Side-chain replacements in a minibinder against a single-stranded DNA cytosine deaminase-like protein

The target is a single-stranded DNA cytosine deaminase-like protein from Afrotheria.

Target sequence: MTMVAKDTWDFLFQYENLQFADGRNMTYLCYCVEEKNGDTPMLLHIDVLQNEVAGSHVEILFLSFMRRFLASIDQSLQEARESQVTWYISWSPCADCANTVATFLRERNNVHLRLFASRLYYRDVPEYQQGLRALKEAGAQVEIMSSLEFSDCWDHFVDHQGECFEPWEEMDENVEIFSQKLQDILETR

Starting binder sequence: SEAEAAANQYVYFLKNGRIAEAKEFYFANRPFEKPMRRLARLYQEEAARERRRRFGDDDDDRPRYYR

Modelled complex:
Amino acid sequence: MTMVAKDTWDFLFQYENLQFADGRNMTYLCYCVEEKNGDTPMLLHIDVLQNEVAGSHVEILFLSFMRRFLASIDQSLQEARESQVTWYISWSPCADCANTVATFLRERNNVHLRLFASRLYYRDVPEYQQGLRALKEAGAQVEIMSSLEFSDCWDHFVDHQGECFEPWEEMDENVEIFSQKLQDILETR
Amino acid sequence: SEAEAAANQYVYFLKNGRIAEAKEFYFANRPFEKPMRRLARLYQEEAARERRRRFGDDDDDRPRYYR
């Protein structure tokens, strides 16, 4: 079993949606994979990934896992299965990772990605903006984590030992700032 | 006050890149969690304003060495 996010401090530090998030030199990805076939979604897999400065990016680690995961499911089922993937990612993808994920999605019409980012990485750099557009064009839903997503992430991925999620100051204000920027990015052309 | 002292010490560790010590101190001082988080946020905002003052509104100064 891969590790849930370590503890409350790690989540709060790494996912705080500051406009200038100095000291957050790693990216965390909390994700789940659900089967969409049938009336009720079924949770198939849940995990937390992280990377270090010199390591593979979390998006690439996820794709490696997902390729193996789909191979095992496809062989065990005779009909197409729809997979819903939800990402809670602390930094939005770099341009190369965004394009790699977009390519993966274009090659597989049975995988649906909802990407919720806490912060937009290099949000004013055209190459990174184009990566986010490529994800949307490949069919991904690309959004900013709101209080609902932070709370959901806390509940399911953090070793909170029964503590309730308490929003940090200016969380909603920063959600709005990032959401407006993302909307501008995605609606350009 | 104890809350102010805890917050100042926590931010001191963060300012100096002593992240593991900041985390350890945070858990040792959980009753002051909110003051510690508030002061850390204020420090981050002040650091960002100072960076903009010295270098302008240039996002080249954002973290690009992580990942």

Every structure and outcome below reflects a computed prediction of the interface rather than a laboratory measurement.

1. Changing the binder's arginine 64 to proline and tyrosine 66 to asparagine leaves predicted binding about the same. Both positions lie in the C-terminal loop, or tail. Arg64 rests against target Tyr122, whereas Pro64 has no lasting partner. Tyr66 only grazes target Asn25, Met26 and Val53, and the smaller Asn66 settles against Asn25. The lost and gained contacts may offset each other, or neither may matter much. The starting design remains the parent sequence.

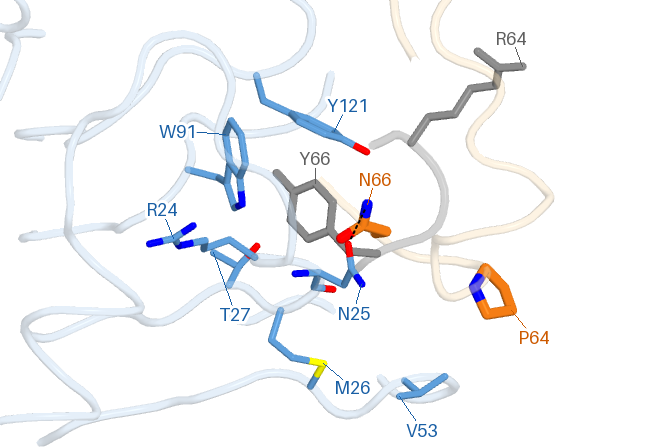
Tyrosine 66 to asparagine and arginine 64 to proline near target Asn25, Met26 and Val53, with old side chains in gray, new ones in orange and target residues in blue. Here and below, any dashes link polar atoms that lie close in one sampled model; the text counts only contacts that most of the models share.

2. A mutant combining aspartate 59 to alanine with tyrosine 66 to asparagine performs on a par with the parent sequence in silico. Asp59, also in the tail, skims target Tyr122 and Asp124, and alanine gives up that marginal contact. Asn66 this time only brushes target Asn25, Asn51 and His57. Removing a negative charge near Asp124 might be expected to help, but the groups probably meet too loosely for it to count. Neither replacement is kept.

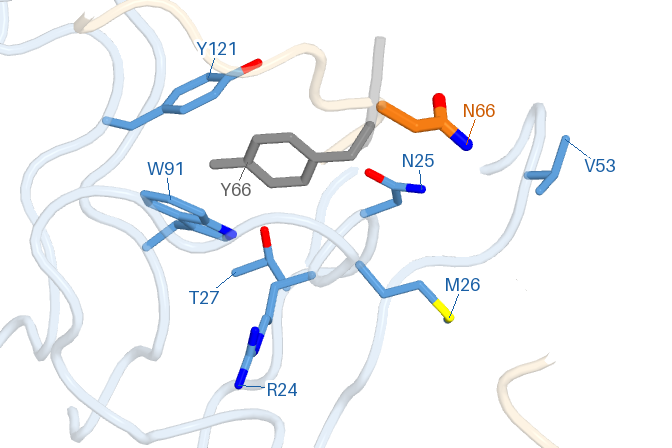
Tyrosine 66 to asparagine, with target Asn25, Met26, Val53 and Tyr121.

3. With arginine 30 to valine and arginine 67 to tryptophan, the mutant is predicted to bind more weakly. Arg30, in the loop between helices 2 and 3, forms a salt bridge with target Glu163. The terminal Arg67 hydrogen-bonds to target Thr27 and His57, lies against His57 and Tyr121, and pairs with Glu59. Neither new side chain can supply a positive charge, which may explain the decline. However, the mutant cannot be placed reliably on the target, and the two effects cannot be separated. The parent sequence stands.

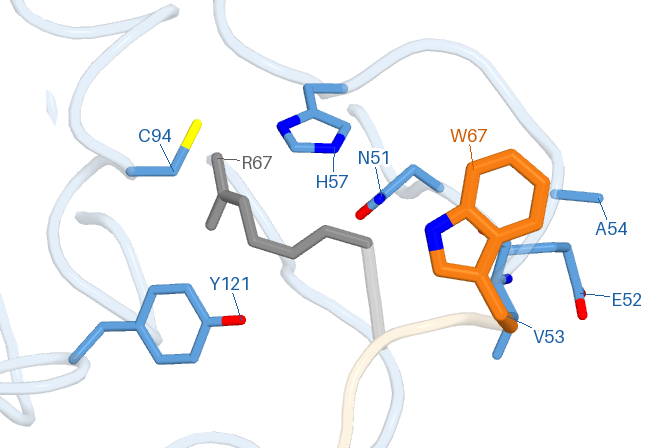
Arginine 67 to tryptophan, overlaid on the parent's pose, with target Asn51, His57 and Tyr121.

4. The calculation disfavors arginine 37 to glycine together with arginine 67 to histidine. In the parent sequence, Arg37 of helix 3 leans on target Leu12. Glycine has no side chain to fill that space and tends to destabilize helices, while the shorter, mostly neutral histidine is unlikely to reproduce the salt bridge from Arg67 to target Glu59. Both explanations are inferences, since the mutant's position on the target is uncertain. The pair is discarded.

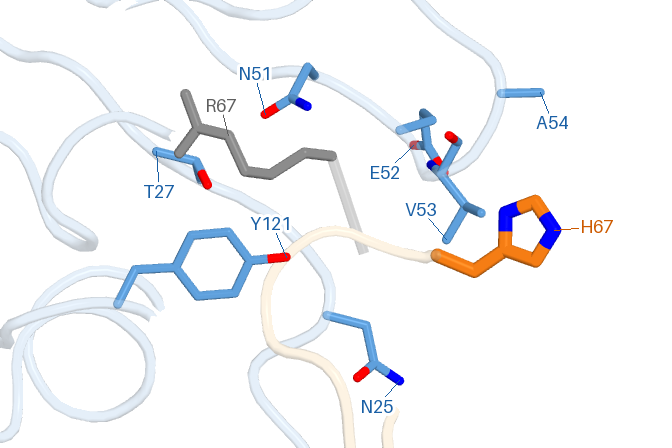
Arginine 67 to histidine, superposed on the parent's pose, with target Asn25, Thr27, Asn51 and Tyr121.

5. Lysine 23 to valine and arginine 37 to threonine make a much poorer predicted binder. From helix 2, Lys23 forms salt bridges with target Asp7 and Asp10 and lies against Trp9, a site well matched to a long carbon chain with a charged tip. Valine has neither the reach nor the charge, and threonine at 37 may fall short of target Leu12. Both are also beta-branched, which helices accommodate poorly. No dependable arrangement of the complex emerges to show which loss matters more, and neither replacement is retained.

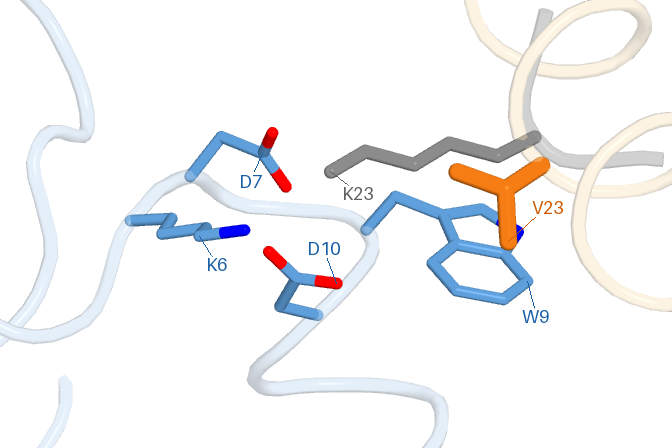
Lysine 23 to valine, laid onto the parent's pose, with target Lys6, Asp7, Trp9 and Asp10.

6. A mutant carrying alanine 40 to methionine and glutamine 44 to leucine outperforms the parent sequence in silico by a wide margin. Both positions are on helix 3. Gln44 contacts target Leu18 and hydrogen-bonds to the backbone of Asp22, whereas Leu44 sits against target Phe20. The binder shifts, bringing its Leu14 onto target Phe13, while its Arg41 stops packing against target Glu169. Covering exposed aromatic rings with nonpolar side chains plausibly outweighs the lost hydrogen bond. Position 40 has no persistent target contact before or after, but an indirect contribution from methionine cannot be excluded. This mutant becomes the parent sequence.

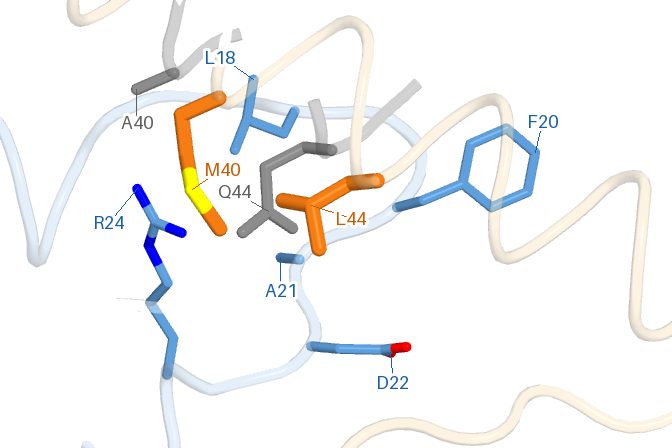
Glutamine 44 to leucine and alanine 40 to methionine, with target Leu18, Phe20 and Asp22.

7. In the new parent sequence, arginine 64 to proline and tyrosine 66 to asparagine make no appreciable difference to predicted binding. Arg64 now only grazes target Asp22, and proline loses that touch. Asn66 exchanges the tyrosine's faint contacts with target Asn25 and Tyr121 for packing against Val53 and a hydrogen bond from its own backbone to Asn51. Meanwhile, binder Arg67 comes away from target Thr27. The tail seems able to trade contacts with little net effect, and the pair is not adopted.

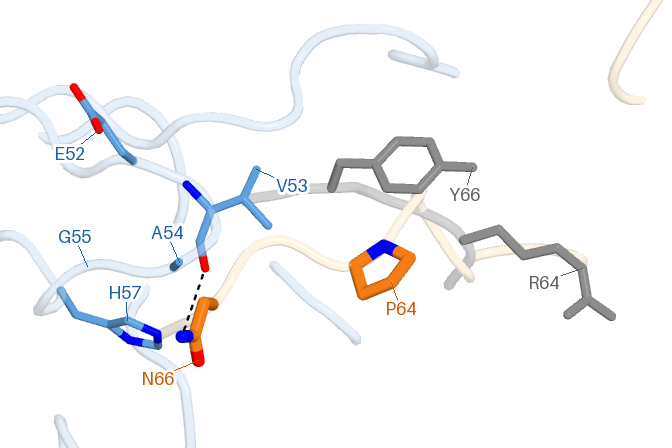
Tyrosine 66 to asparagine and arginine 64 to proline, with the parent laid onto the mutant's pose beside target Glu52, Val53 and His57.

8. Arginine 30 to histidine with arginine 51 to phenylalanine is strongly disfavored by the calculation. In the parent sequence, Arg30 pairs with target Glu163, and Arg51 on helix 3 pairs with target Asp22. Neither new residue holds a steady contact, and binder Arg41 also loses its packing against target Glu170. The likely cause is the removal of long, positive side chains from acidic partners, although the share of each replacement is unknown. Both arginines stay.

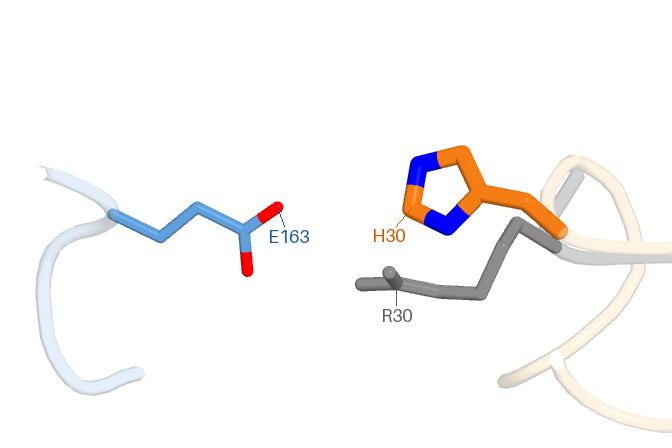
Arginine 30 to histidine, with target Glu163.

9. Changing arginine 37 to glutamate and glutamate 45 to valine gives a mutant predicted to bind far more weakly. Arg37 lies against target Leu12 and forms a salt bridge with Glu16, while Glu37 keeps only a slight touch on Leu12 and has the same charge as Glu16. Further along helix 3, Val45 removes a negative charge close to target Glu170 and just reaches Phe20. Binder Arg41 switches its salt bridge from target Glu170 to Glu16, and binder Leu44 leaves target Phe20. A new contact between binder Ile19 and target Phe13 does not compensate. The charge reversal is a reasonable suspect, since each mutant lacking Arg37 underperforms, but each also has a second replacement. The parent sequence is unchanged.

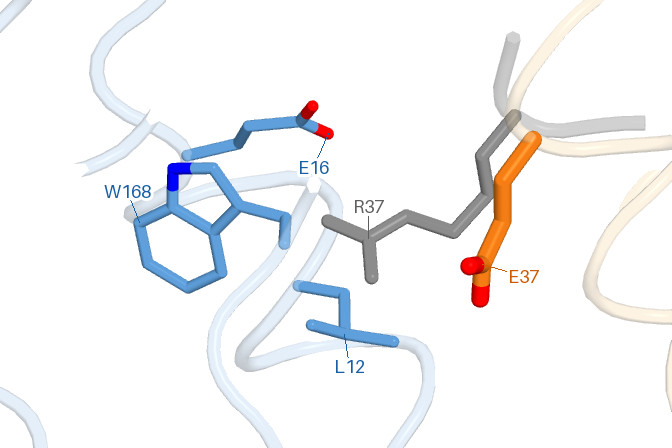
Arginine 37 to glutamate, with target Leu12, Glu16 and Trp168.

10. Isoleucine 19 to leucine and arginine 64 to proline yield a better predicted binder. On helix 2, Ile19 contacts target Trp9, whereas Leu19 meets Phe13. Leucine is equally large but branches farther from the backbone, which may suit both this aromatic patch and the helix. In the tail, a glancing contact with target Asp22 gives way to one with Asn25. The neutral results with Pro64 in mutants 1 and 7 point toward Leu19, although it is not tested alone. Both replacements enter the parent sequence.

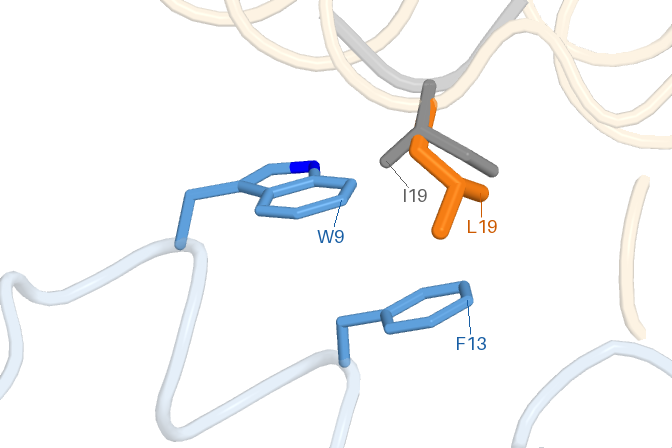
Isoleucine 19 to leucine, with target Trp9 and Phe13.

11. The calculation is essentially indifferent to tyrosine 26 to tryptophan combined with tyrosine 66 to histidine. Tyr26 on helix 2 rests on target Trp9, and the larger tryptophan keeps that contact while extending to Leu12. His66, like the tyrosine, only skims the target around Asn25 and Tyr121. Binder Arg37 gains contact with target Trp168, but binder Glu33 approaches the similarly charged target Glu166, which may cancel the added packing. Position 26 appears to accept either aromatic ring. The mutant is not carried forward.

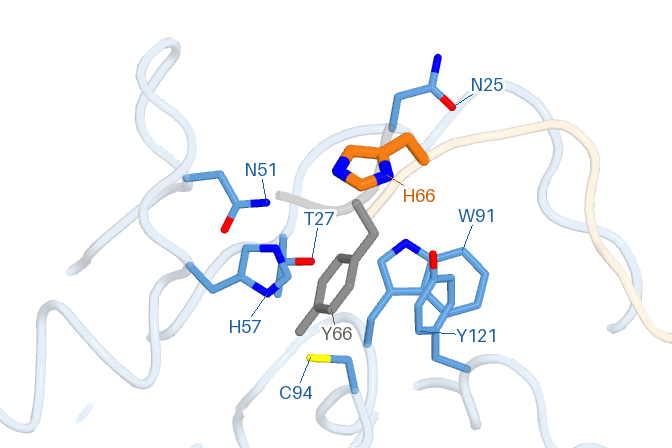
Tyrosine 66 to histidine, with target Asn25, Thr27, His57 and Tyr121.

12. Proline 63 to serine and arginine 67 to asparagine leave the mutant about level with the parent sequence in silico. Either residue at 63 just brushes target Tyr122. In this parent, Arg67 is held by hydrogen bonds from its backbone to target Asn51 and His57, while Asn67 has no regular partner and the binder shifts. The terminal arginine thus appears dispensable here. That casts suspicion on the loss of Arg30 and Arg37 in mutants 3 and 4, though Arg67 is more extensively engaged in the starting design. Neither replacement is taken up.

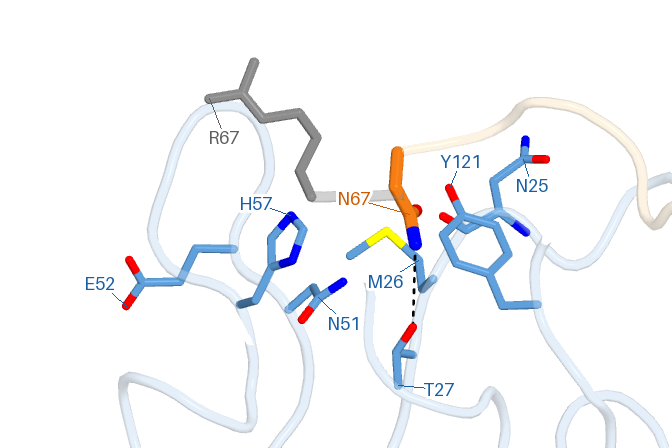
Arginine 67 to asparagine, with target Thr27, Asn51, His57 and Tyr121.

13. A mutant with leucine 14 to alanine and tyrosine 65 to phenylalanine underperforms severely in silico. Leu14 on helix 1 lightly touches target Trp9 and Phe13, Tyr65 in the tail grazes target Asn25, and neither new residue maintains a contact. These small direct losses do not explain so large a decline. Elsewhere, binder Leu44 parts from target Phe20 and Asp22, and binder Arg41 no longer packs against target Glu170, although the backbone of binder Tyr66 gains a hydrogen bond to target Asn51. One or both original residues may help to seat the binder as a whole, and both are kept.

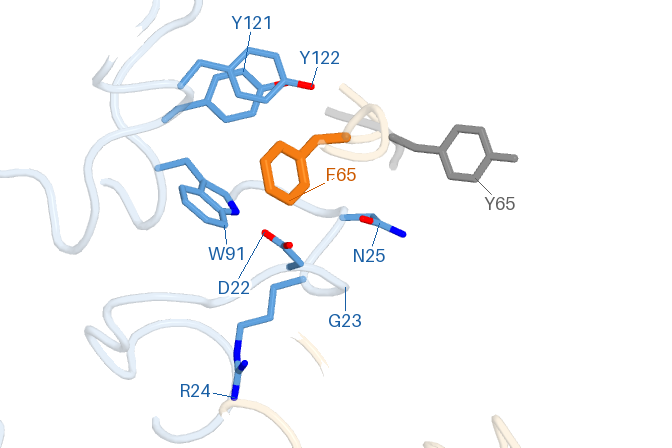
Tyrosine 65 to phenylalanine, with target Asp22, Asn25, Tyr121 and Tyr122.

14. Predicted binding is much weaker after changing arginine 38 to phenylalanine and arginine 41 to methionine. These helix 3 arginines face an acidic loop of the target, where Arg38 pairs with Glu169 and Arg41 with both Glu169 and Glu170. Phe38 finds no stable contact, and Met41 preserves only the arginine's packing against target Leu18. The binder moves, separating its Arg37 from target Leu12 and its Leu44 from target Phe20. Nonpolar bulk apparently cannot substitute for charge beside this loop, and the pair is rejected.

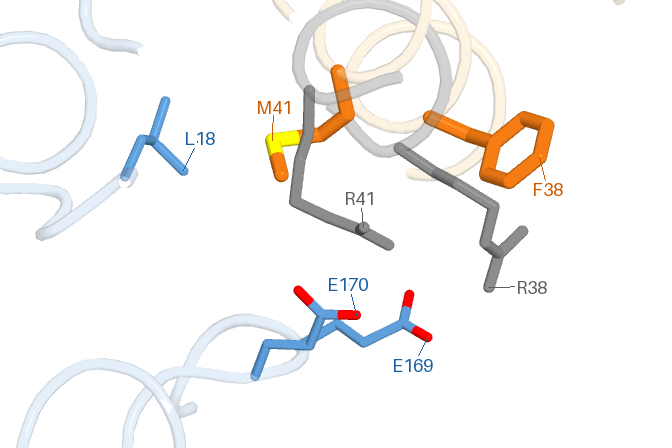
Arginine 41 to methionine and arginine 38 to phenylalanine, with target Leu18, Glu169 and Glu170.

15. Aspartate 61 to tyrosine and arginine 62 to lysine give a predicted binder comparable to the parent sequence. Neither original tail residue engages the target consistently. Tyr61 makes a faint contact with target Asp22, and Lys62 lies against target Tyr122. The added contacts bring no clear benefit, perhaps because the tail is flexible, and the parent sequence is retained.

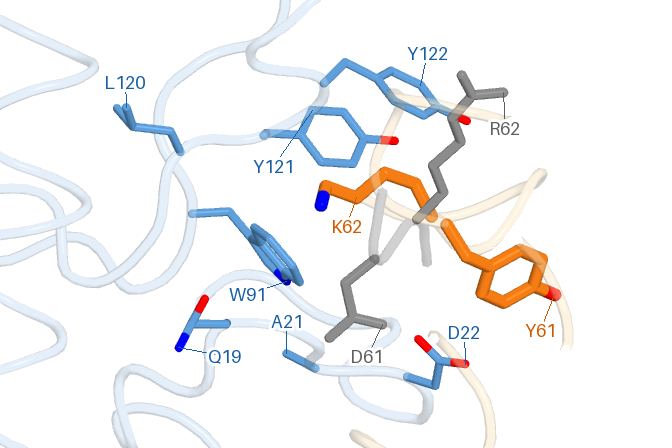
Arginine 62 to lysine and aspartate 61 to tyrosine, with target Asp22, Tyr121 and Tyr122.

The best design overall is mutant 10, which carries isoleucine 19 to leucine, alanine 40 to methionine, glutamine 44 to leucine and arginine 64 to proline. It far outperforms the starting design in silico, and its interface is predicted with confidence.

Final binder sequence: SEAEAAANQYVYFLKNGRLAEAKEFYFANRPFEKPMRRLMRLYLEEAARERRRRFGDDDDDRPPYYR

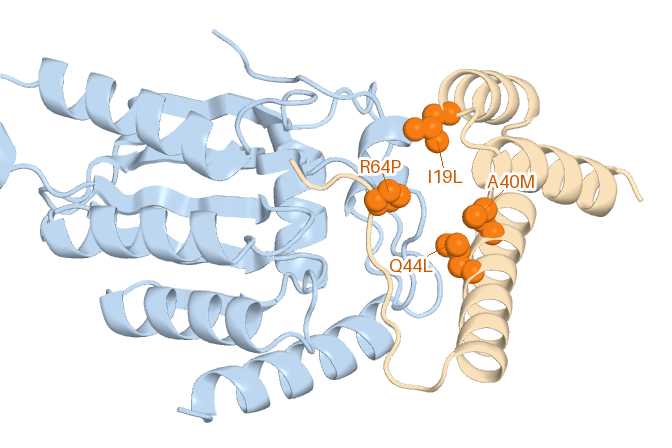
The whole final complex, with the target in pale blue, the binder in pale orange and the side chains that differ from the start as orange spheres.

The predictions favor a binder that covers the target's exposed aromatic residues with nonpolar side chains. Target Trp9 is met by the rings of binder Tyr26 and Phe27 and a hydrogen bond from Tyr10, with tryptophan also tolerated at 26. Target Phe13 is met by binder Leu19, with Leu14 nearby. Target Phe20 is covered by binder Leu44, Ala48 and Arg52, and the largest gain comes with leucine at 44, introduced alongside Met40.

Around these patches, the predictions favor long, positive side chains opposite the target's acids. Binder Lys23 pairs with target Asp7 and Asp10, and likewise Arg30 with Glu163, Arg37 with Glu16, Arg38 with Glu169, Arg41 with Glu169 and Glu170, and Arg51 with Asp22. Every mutant that neutralizes or reverses one of these charges is disfavored, as is the one that shortens Leu14 while changing Tyr65. Such replacements are best avoided, although the evidence comes from pairs and does not isolate single positions. Replacements confined to the tail make little computed difference, so the predictions favor concentrating on nonpolar fit and charge pairing along the helices and the loop that holds Arg30.